The starting design was an 80-residue helical minibinder that lay with its third and fourth helices against a phosphohistidine phosphatase from Pseudomonadota. Nothing was measured at the bench: all structures and effects on binding are computed predictions.

Target sequence: MPVSFRRLFLLRHAEAGRPPGTGDHERPLSEQGRDDAASMGVYMAQAGLLPQMALVSTATRTRSTWELVQKALPQLVPALFEGRIYESTPEAILAAIRTTAAEHESLIVVGHNPGMHRLALHLIGRADRNAFARLHSDYPPGSLAVIDFEVDAWTGITEHGGTLERFATPASQSD

Starting design: SLMKELKSLASILKKKPEEEALKILEEIGEKLKEIDFDPRMERYVERILKIIKKAEPERRERGAEFLLRQVENYLMAQQQ

Predicted complex (target, then binder):
Amino acid sequence: MPVSFRRLFLLRHAEAGRPPGTGDHERPLSEQGRDDAASMGVYMAQAGLLPQMALVSTATRTRSTWELVQKALPQLVPALFEGRIYESTPEAILAAIRTTAAEHESLIVVGHNPGMHRLALHLIGRADRNAFARLHSDYPPGSLAVIDFEVDAWTGITEHGGTLERFATPASQSD
Amino acid sequence: SLMKELKSLASILKKKPEEEALKILEEIGEKLKEIDFDPRMERYVERILKIIKKAEPERRERGAEFLLRQVENYLMAQQQ
């Protein structure tokens, strides 16, 4: 069986507000959320965490999070905006991941909890003890999990098949 | 130039018999130690190399190319 590598970035949208009269799908980022998203983009660029493709929920808060992250990255990252990721189950998010073409070695998903948190827990089979404990206990807005797989294609990712490379939150991204 | 040397070594992995391929992977590992990685990246490089060495011979080149791409991303970030 061939062995290749895939890197999955699971990014929960940054903190969102709820201005009066705003439906859930159109909730904007808060001021703190915008700062956190921009800071996460800088962190990713400085750490060399560079996705080749993005799958972004259609919600305003996920699109805005991605926009701010993308601004800090050294190269344009193609993105697909996916309604099926909006407030979806881990299964739906995983199905969307599995449609990604094999030539993309790395993929960022920008989505929502609890789906993102549950998906991360489902996919991680190996991790640094402290990083996993932090992820297990909380997945705050604007947090990033980096999960590596030894698979030839995104269709091959499986339950507990991934290694958690890092878990960065707005509070701890400078570790 | 270190990256050029590493990429050259990786590019010939699939053309070599097992014993020679493993020696090339060891050489890649030794040359990567010349880079002052932070501890997280150092552990990552060690882990990925170990996986590549255990992989089927015909897959080692792709694995090495992936690893070197991650190292290149890291080095590019350090220059900022």

The interface centred on the target's F5, a strand residue surrounded by the binder's I48, I51 and I52 from helix 3 and F66 from helix 4. Around this nonpolar cluster, binder R69 formed a salt bridge with target E105, and binder Y44 a hydrogen bond with target R7. The binder's R40 and R62 lay near like charges, the target's R166 and R6 respectively.

## Step 1: I48L + R59M + N73Q

In simulations of the complex, the I48L + R59M + N73Q variant was predicted to bind less favorably than the starting design, which remained the incumbent. The binder's I48 had rested against target F5, its R59 against target P2, and its N73 against target G48 and L50. The variant could not be placed reliably, and the loss could not be assigned to any one mutation.

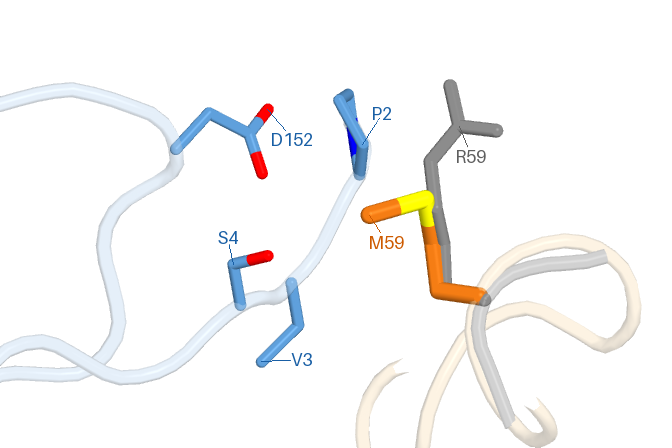
R59M overlaid on the earlier pose, with the old side chain gray, the new one orange, and target P2, V3, S4 and D152 blue. Only one of the repeated predictions is pictured each time, with dashes for its possible hydrogen bonds; a bond that most other predictions lack is treated as absent in the text.

## Step 2: I12R

I12R, placed in the incumbent, shifted predicted binding favorably and was carried forward. Neither isoleucine nor arginine at this helix 1 position kept a steady contact with the target, so the contacts did not explain the gain.

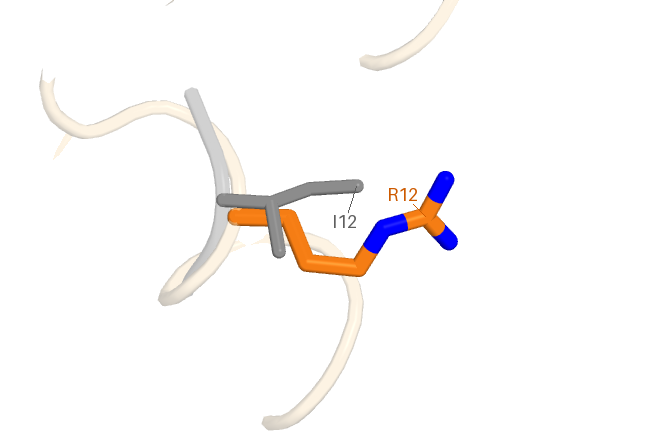
I12R, with no target residue near enough to draw.

## Step 3: F66Q

For modelled binding, F66Q was strongly detrimental. The binder's phenylalanine had lain against target F5 and E105, and with glutamine no dependable pose emerged. Trading a broad nonpolar ring for a flexible amide probably weakened the central cluster in this background.

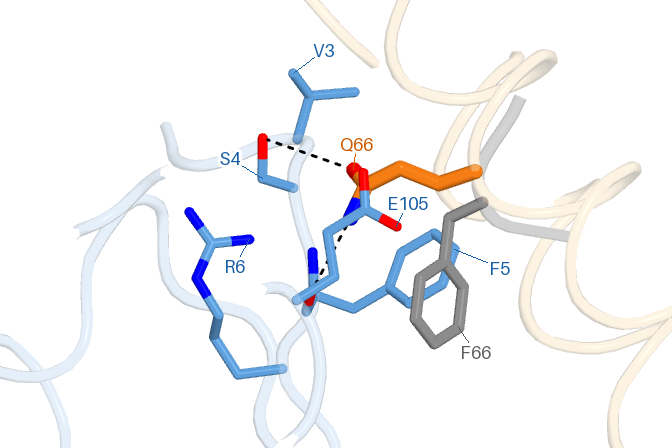
F66Q beside target V3, S4, F5, R6 and E105.

## Step 4: M76F

Against the incumbent, the M76F variant lost on predicted affinity. The methionine, late in helix 4, had only grazed target L50, whereas the phenylalanine settled against target P74. Aromatic rings often pair well with proline, so the new contact did not account for the loss.

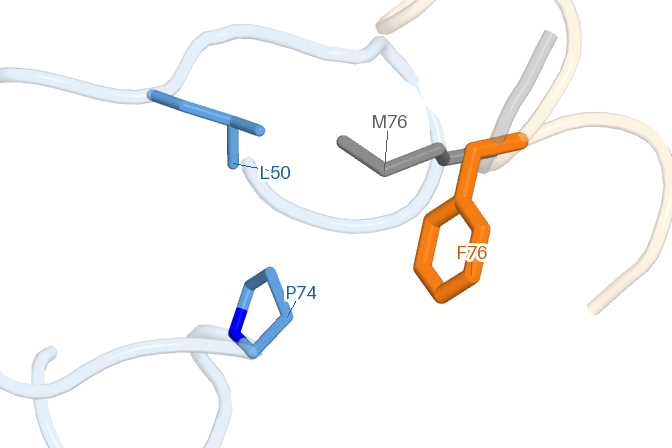
M76F with target L50 and P74.

## Step 5: F66S

Once F66S was introduced, the design was expected to be a much weaker binder. Contact with target F5 and E105 gave way to an uncertain placement. Serine is small and polar, and presumably could not fill the space the ring had occupied.

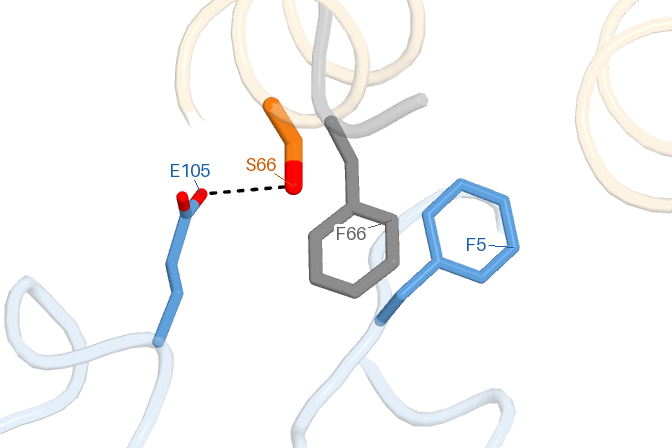
F66S with target F5 and E105.

## Step 6: R60H

The R60H variant was compared with the incumbent, and its computed binding was judged worse. Although this position belongs to helix 4, neither side chain engaged the target persistently, leaving the loss unexplained by contacts.

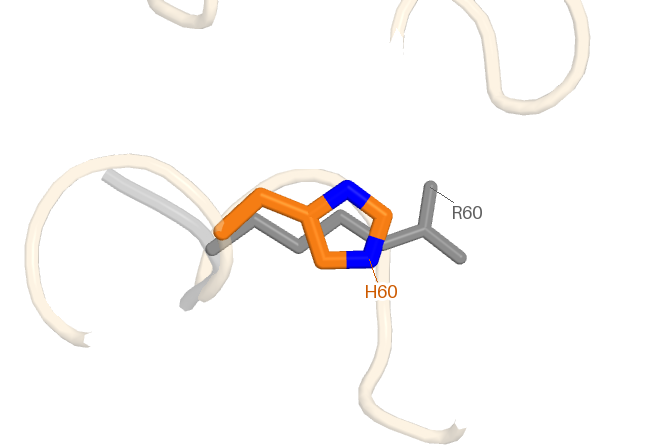
R60H, with no target residue within drawing range.

## Step 7: F66V

In simulations, the F66V variant was predicted to bind far less favorably than the incumbent. No well-defined arrangement replaced the ring's contacts with target F5 and E105. Valine is nonpolar but short and branched, which suggested that hydrophobicity without reach was insufficient here.

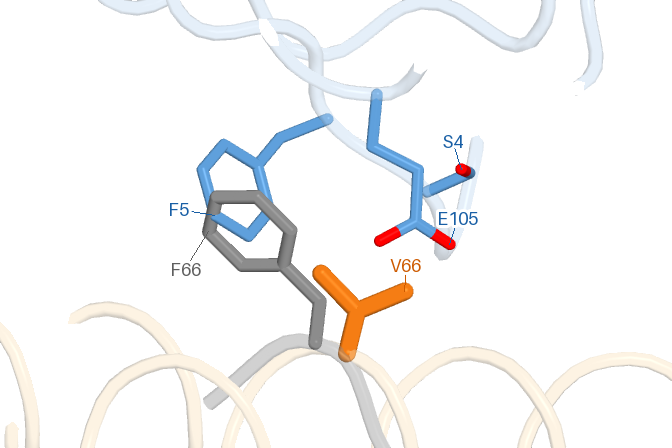
F66V near target S4, F5 and E105.

## Step 8: R69N

Placing R69N in the incumbent caused a large unfavorable shift in predicted binding. The helix 4 arginine had formed a salt bridge with target E105, and the variant had no trustworthy pose. Asparagine lacks both the charge and the length for that pairing, a likely cause of the loss.

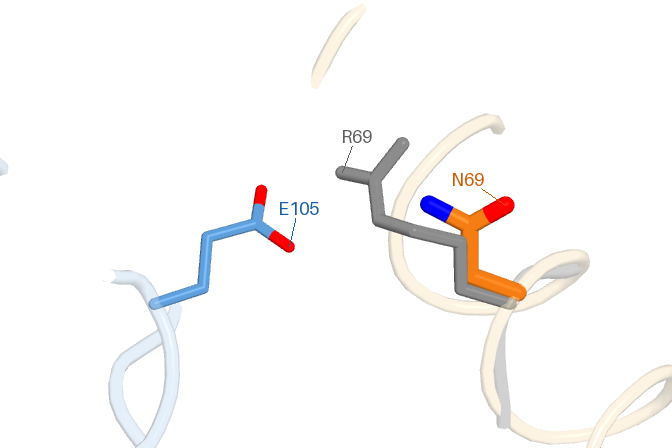
R69N overlaid on the earlier pose, with target E105.

## Step 9: R59M + Q70R + A77L

For computed binding, R59M + Q70R + A77L was highly detrimental. In the incumbent's helix 4, R59 lay against target P2 and V3 and formed a salt bridge with target D152, Q70 brushed target R7, and A77 met target Q46. The variant's placement was unresolved. A lost ion pair, a new positive charge near target R7 and crowding at target Q46 were all plausible causes.

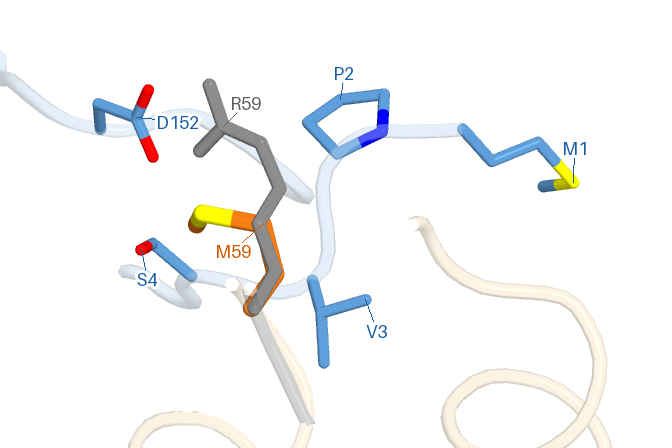
R59M overlaid on the earlier pose, with target M1, P2, V3, S4 and D152.

## Step 10: R47Q + R59V + F66V

Against the incumbent, R47Q + R59V + F66V lost heavily on predicted affinity. The binder's R47, in helix 3, had touched target T163, its R59 had paired with target D152, and its F66 had covered target F5. No reliable complex emerged. F66V had been very damaging alone, so this step said little about the other two mutations.

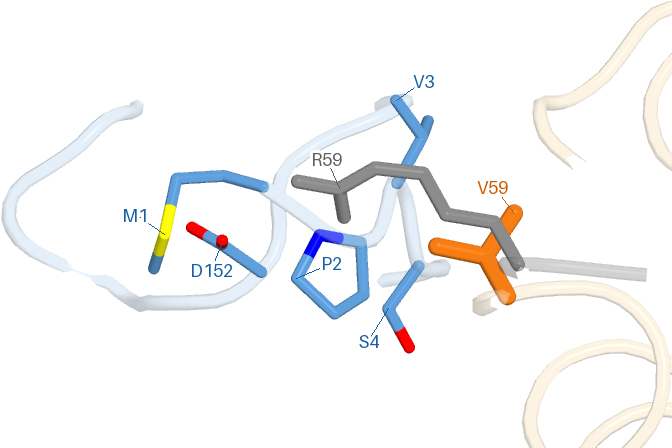
R59V with target M1, P2, V3, S4 and D152.

## Step 11: I48A

With I48A introduced, the design was predicted to become a far weaker binder. The helix 3 isoleucine had pressed against target F5, and the alanine variant found no settled position. Trimming the side chain to a methyl group probably left a gap beside the target's ring.

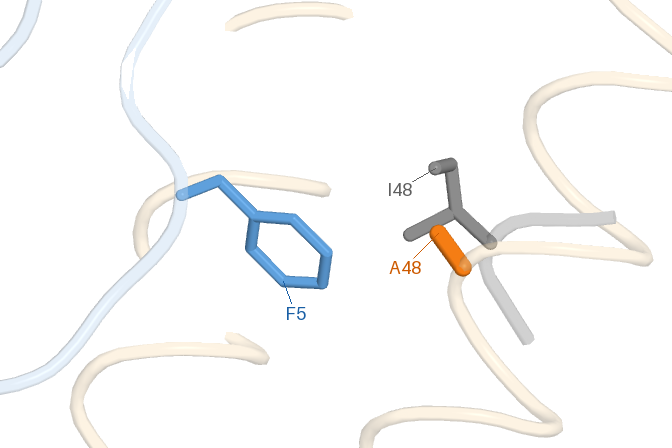
I48A beside target F5.

## Step 12: F66Y

When F66Y was weighed against the incumbent, its predicted binding was judged about equivalent, and it was not retained. Tyrosine preserved the contacts with target F5 and E105, as suits a ring of similar shape. Elsewhere, binder Y44 lost its hydrogen bond to target R7 and its contact with target E165, with no evident net cost.

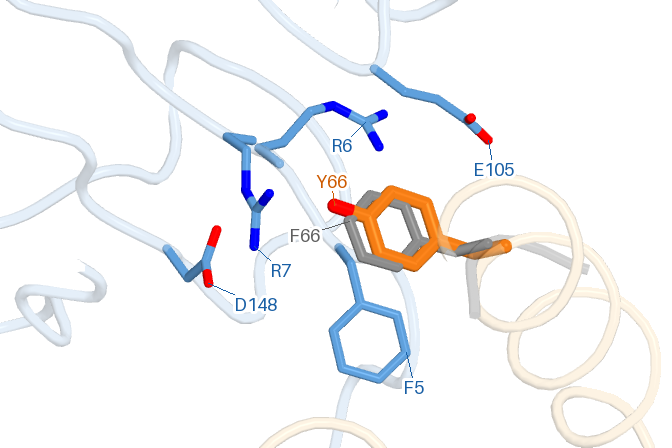
F66Y among target F5, R6, R7, E105 and D148.

## Step 13: A77K

In the simulated complex, the A77K variant was computed to bind much less favorably than the incumbent. The alanine, near the end of helix 4, had fitted against Q46 in a target helix, and with lysine the pose became doubtful. A long, charged side chain may not be tolerated where two helices approach closely.

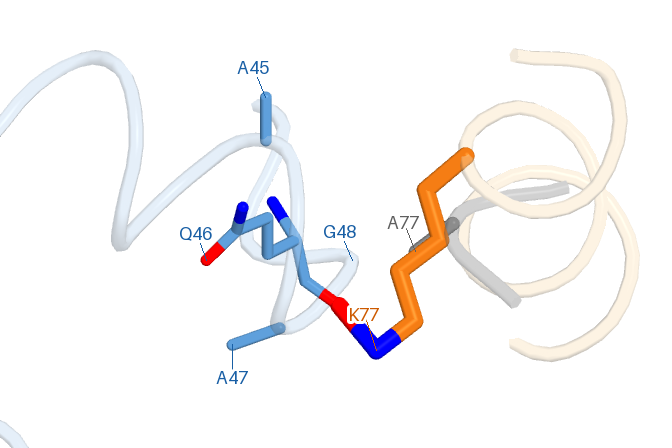
A77K with target A45, Q46, A47 and G48.

## Step 14: E56A + R62N + F66L

E56A + R62N + F66L, placed in the incumbent, shifted modelled binding sharply for the worse. The binder's loop residue E56 had skimmed target M1, its R62 had sat near target R6, and its F66 had met target F5 and E105. The variant could not be positioned with confidence. Any relief of charge repulsion at position 62 was apparently outweighed, perhaps by loss of the ring, although no mutation was isolated.

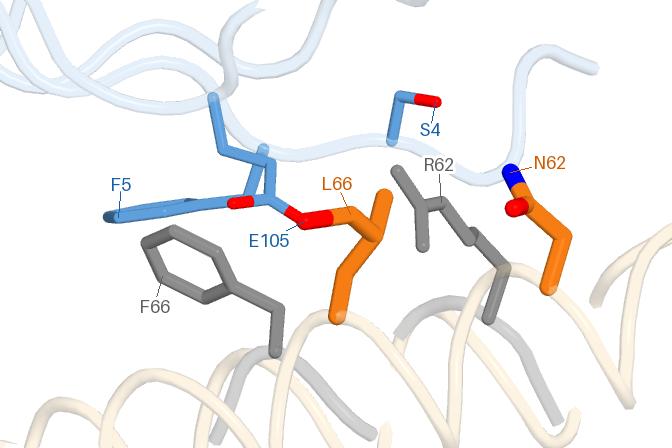
F66L and R62N with target S4, F5 and E105.

## Step 15: R59Y

For predicted binding, R59Y was severely detrimental. The arginine had combined contact with target P2 and V3 with a salt bridge to target D152, while the tyrosine variant had no clear binding mode. Tyrosine offers surface but no positive charge, suggesting that the ion pair, or arginine's flexible shape, mattered.

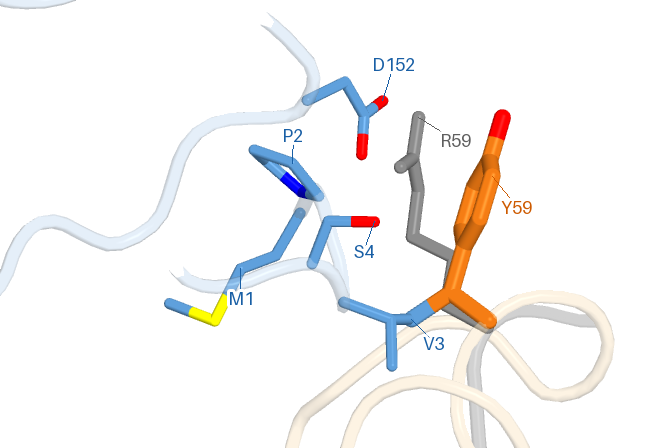
R59Y with target M1, P2, V3, S4 and D152.

## Step 16: R40H + E56P + F66Q

Against the incumbent, R40H + E56P + F66Q won on predicted affinity by a wide margin, and all three mutations were carried forward. Binder H40 kept the contact with target R166 without arginine's like charge, and added a hydrogen bond to the backbone of target E165. Binder P56 rested on target M1, which glutamate had scarcely reached, and may also have stiffened the loop.

Binder Q66 maintained the contacts with target F5 and E105, reached target S4, and formed hydrogen bonds to E105 and the backbone of F5. An amide can satisfy polar groups on a strand as a phenyl ring cannot. Elsewhere, binder Q78 gained a hydrogen bond to the backbone of target Q46, while binder Y44 lost its bond to target R7 and its contact with target E165.

F66Q alone had been strongly unfavorable, so its effect appeared to depend on one or both companions. The gain could be credited only to the combination.

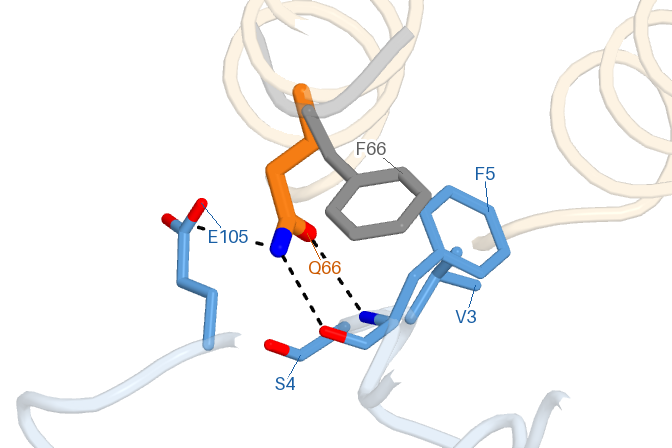
F66Q with target V3, S4, F5 and E105.

## Step 17: M76F

Once M76F was introduced into the new incumbent, the design was predicted to bind more tightly, and the mutation was kept. The methionine now had no lasting target contact, and phenylalanine again lay against target P74. The same pairing had accompanied a loss in step 4. The intervening mutations may have seated helix 4 so that the ring became useful, but the contacts did not establish this.

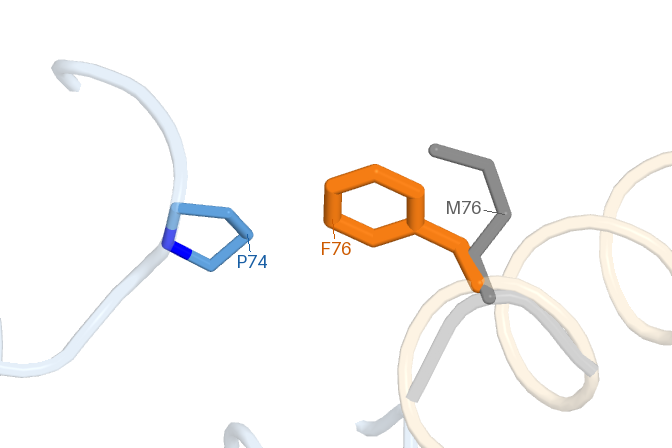
M76F beside target P74.

## Step 18: E18N

The E18N variant was assessed against the incumbent, and its computed binding was judged about the same, so it was not adopted. Neither residue at this helix 2 position held any contact with the target, consistent with a site outside the interface.

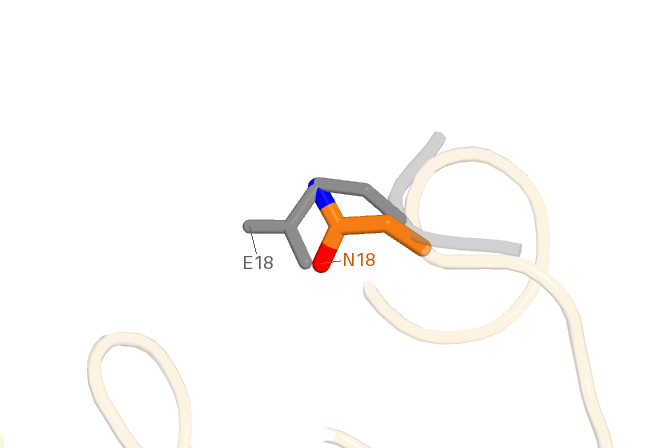
E18N, with no target residue close enough to show.

## The final design

The best design came from step 17, carried I12R + R40H + E56P + F66Q + M76F, and was predicted to bind far better than the start.

Final design: SLMKELKSLASRLKKKPEEEALKILEEIGEKLKEIDFDPHMERYVERILKIIKKAPPERRERGAEQLLRQVENYLFAQQQ

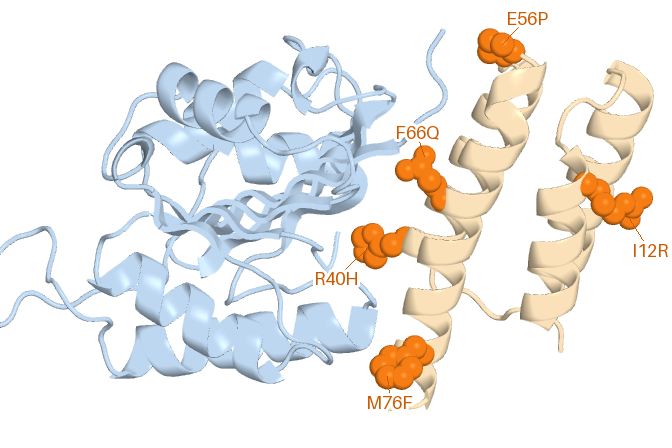
The whole final complex, with the target pale blue, the binder pale orange, and side chains that differ from the start as orange spheres.

For this target, the predictions favored a nonpolar cradle around its F5, supplied by binder I48, I51 and I52. They also favored long, positive side chains facing the surrounding acids: binder R59 at target D152 and binder R69 at target E105. Binder R47 paired with target D148 and E150 in the final complex, but was never tested alone.

At binder position 66, an aromatic ring served in the earlier background, while a hydrogen-bonding glutamine was favored only alongside H40 and P56. With those in place, the predictions also favored phenylalanine at binder position 76, facing target P74, next to a small alanine at 77 against target Q46.

They disfavored trimming the binder's I48, removing the charge of its R59 or R69, and placing a short side chain at 66 or lysine at 77. Binder positions 12 and 60 both preferred arginine without any steady target contact, so residues outside the interface could not be assumed neutral.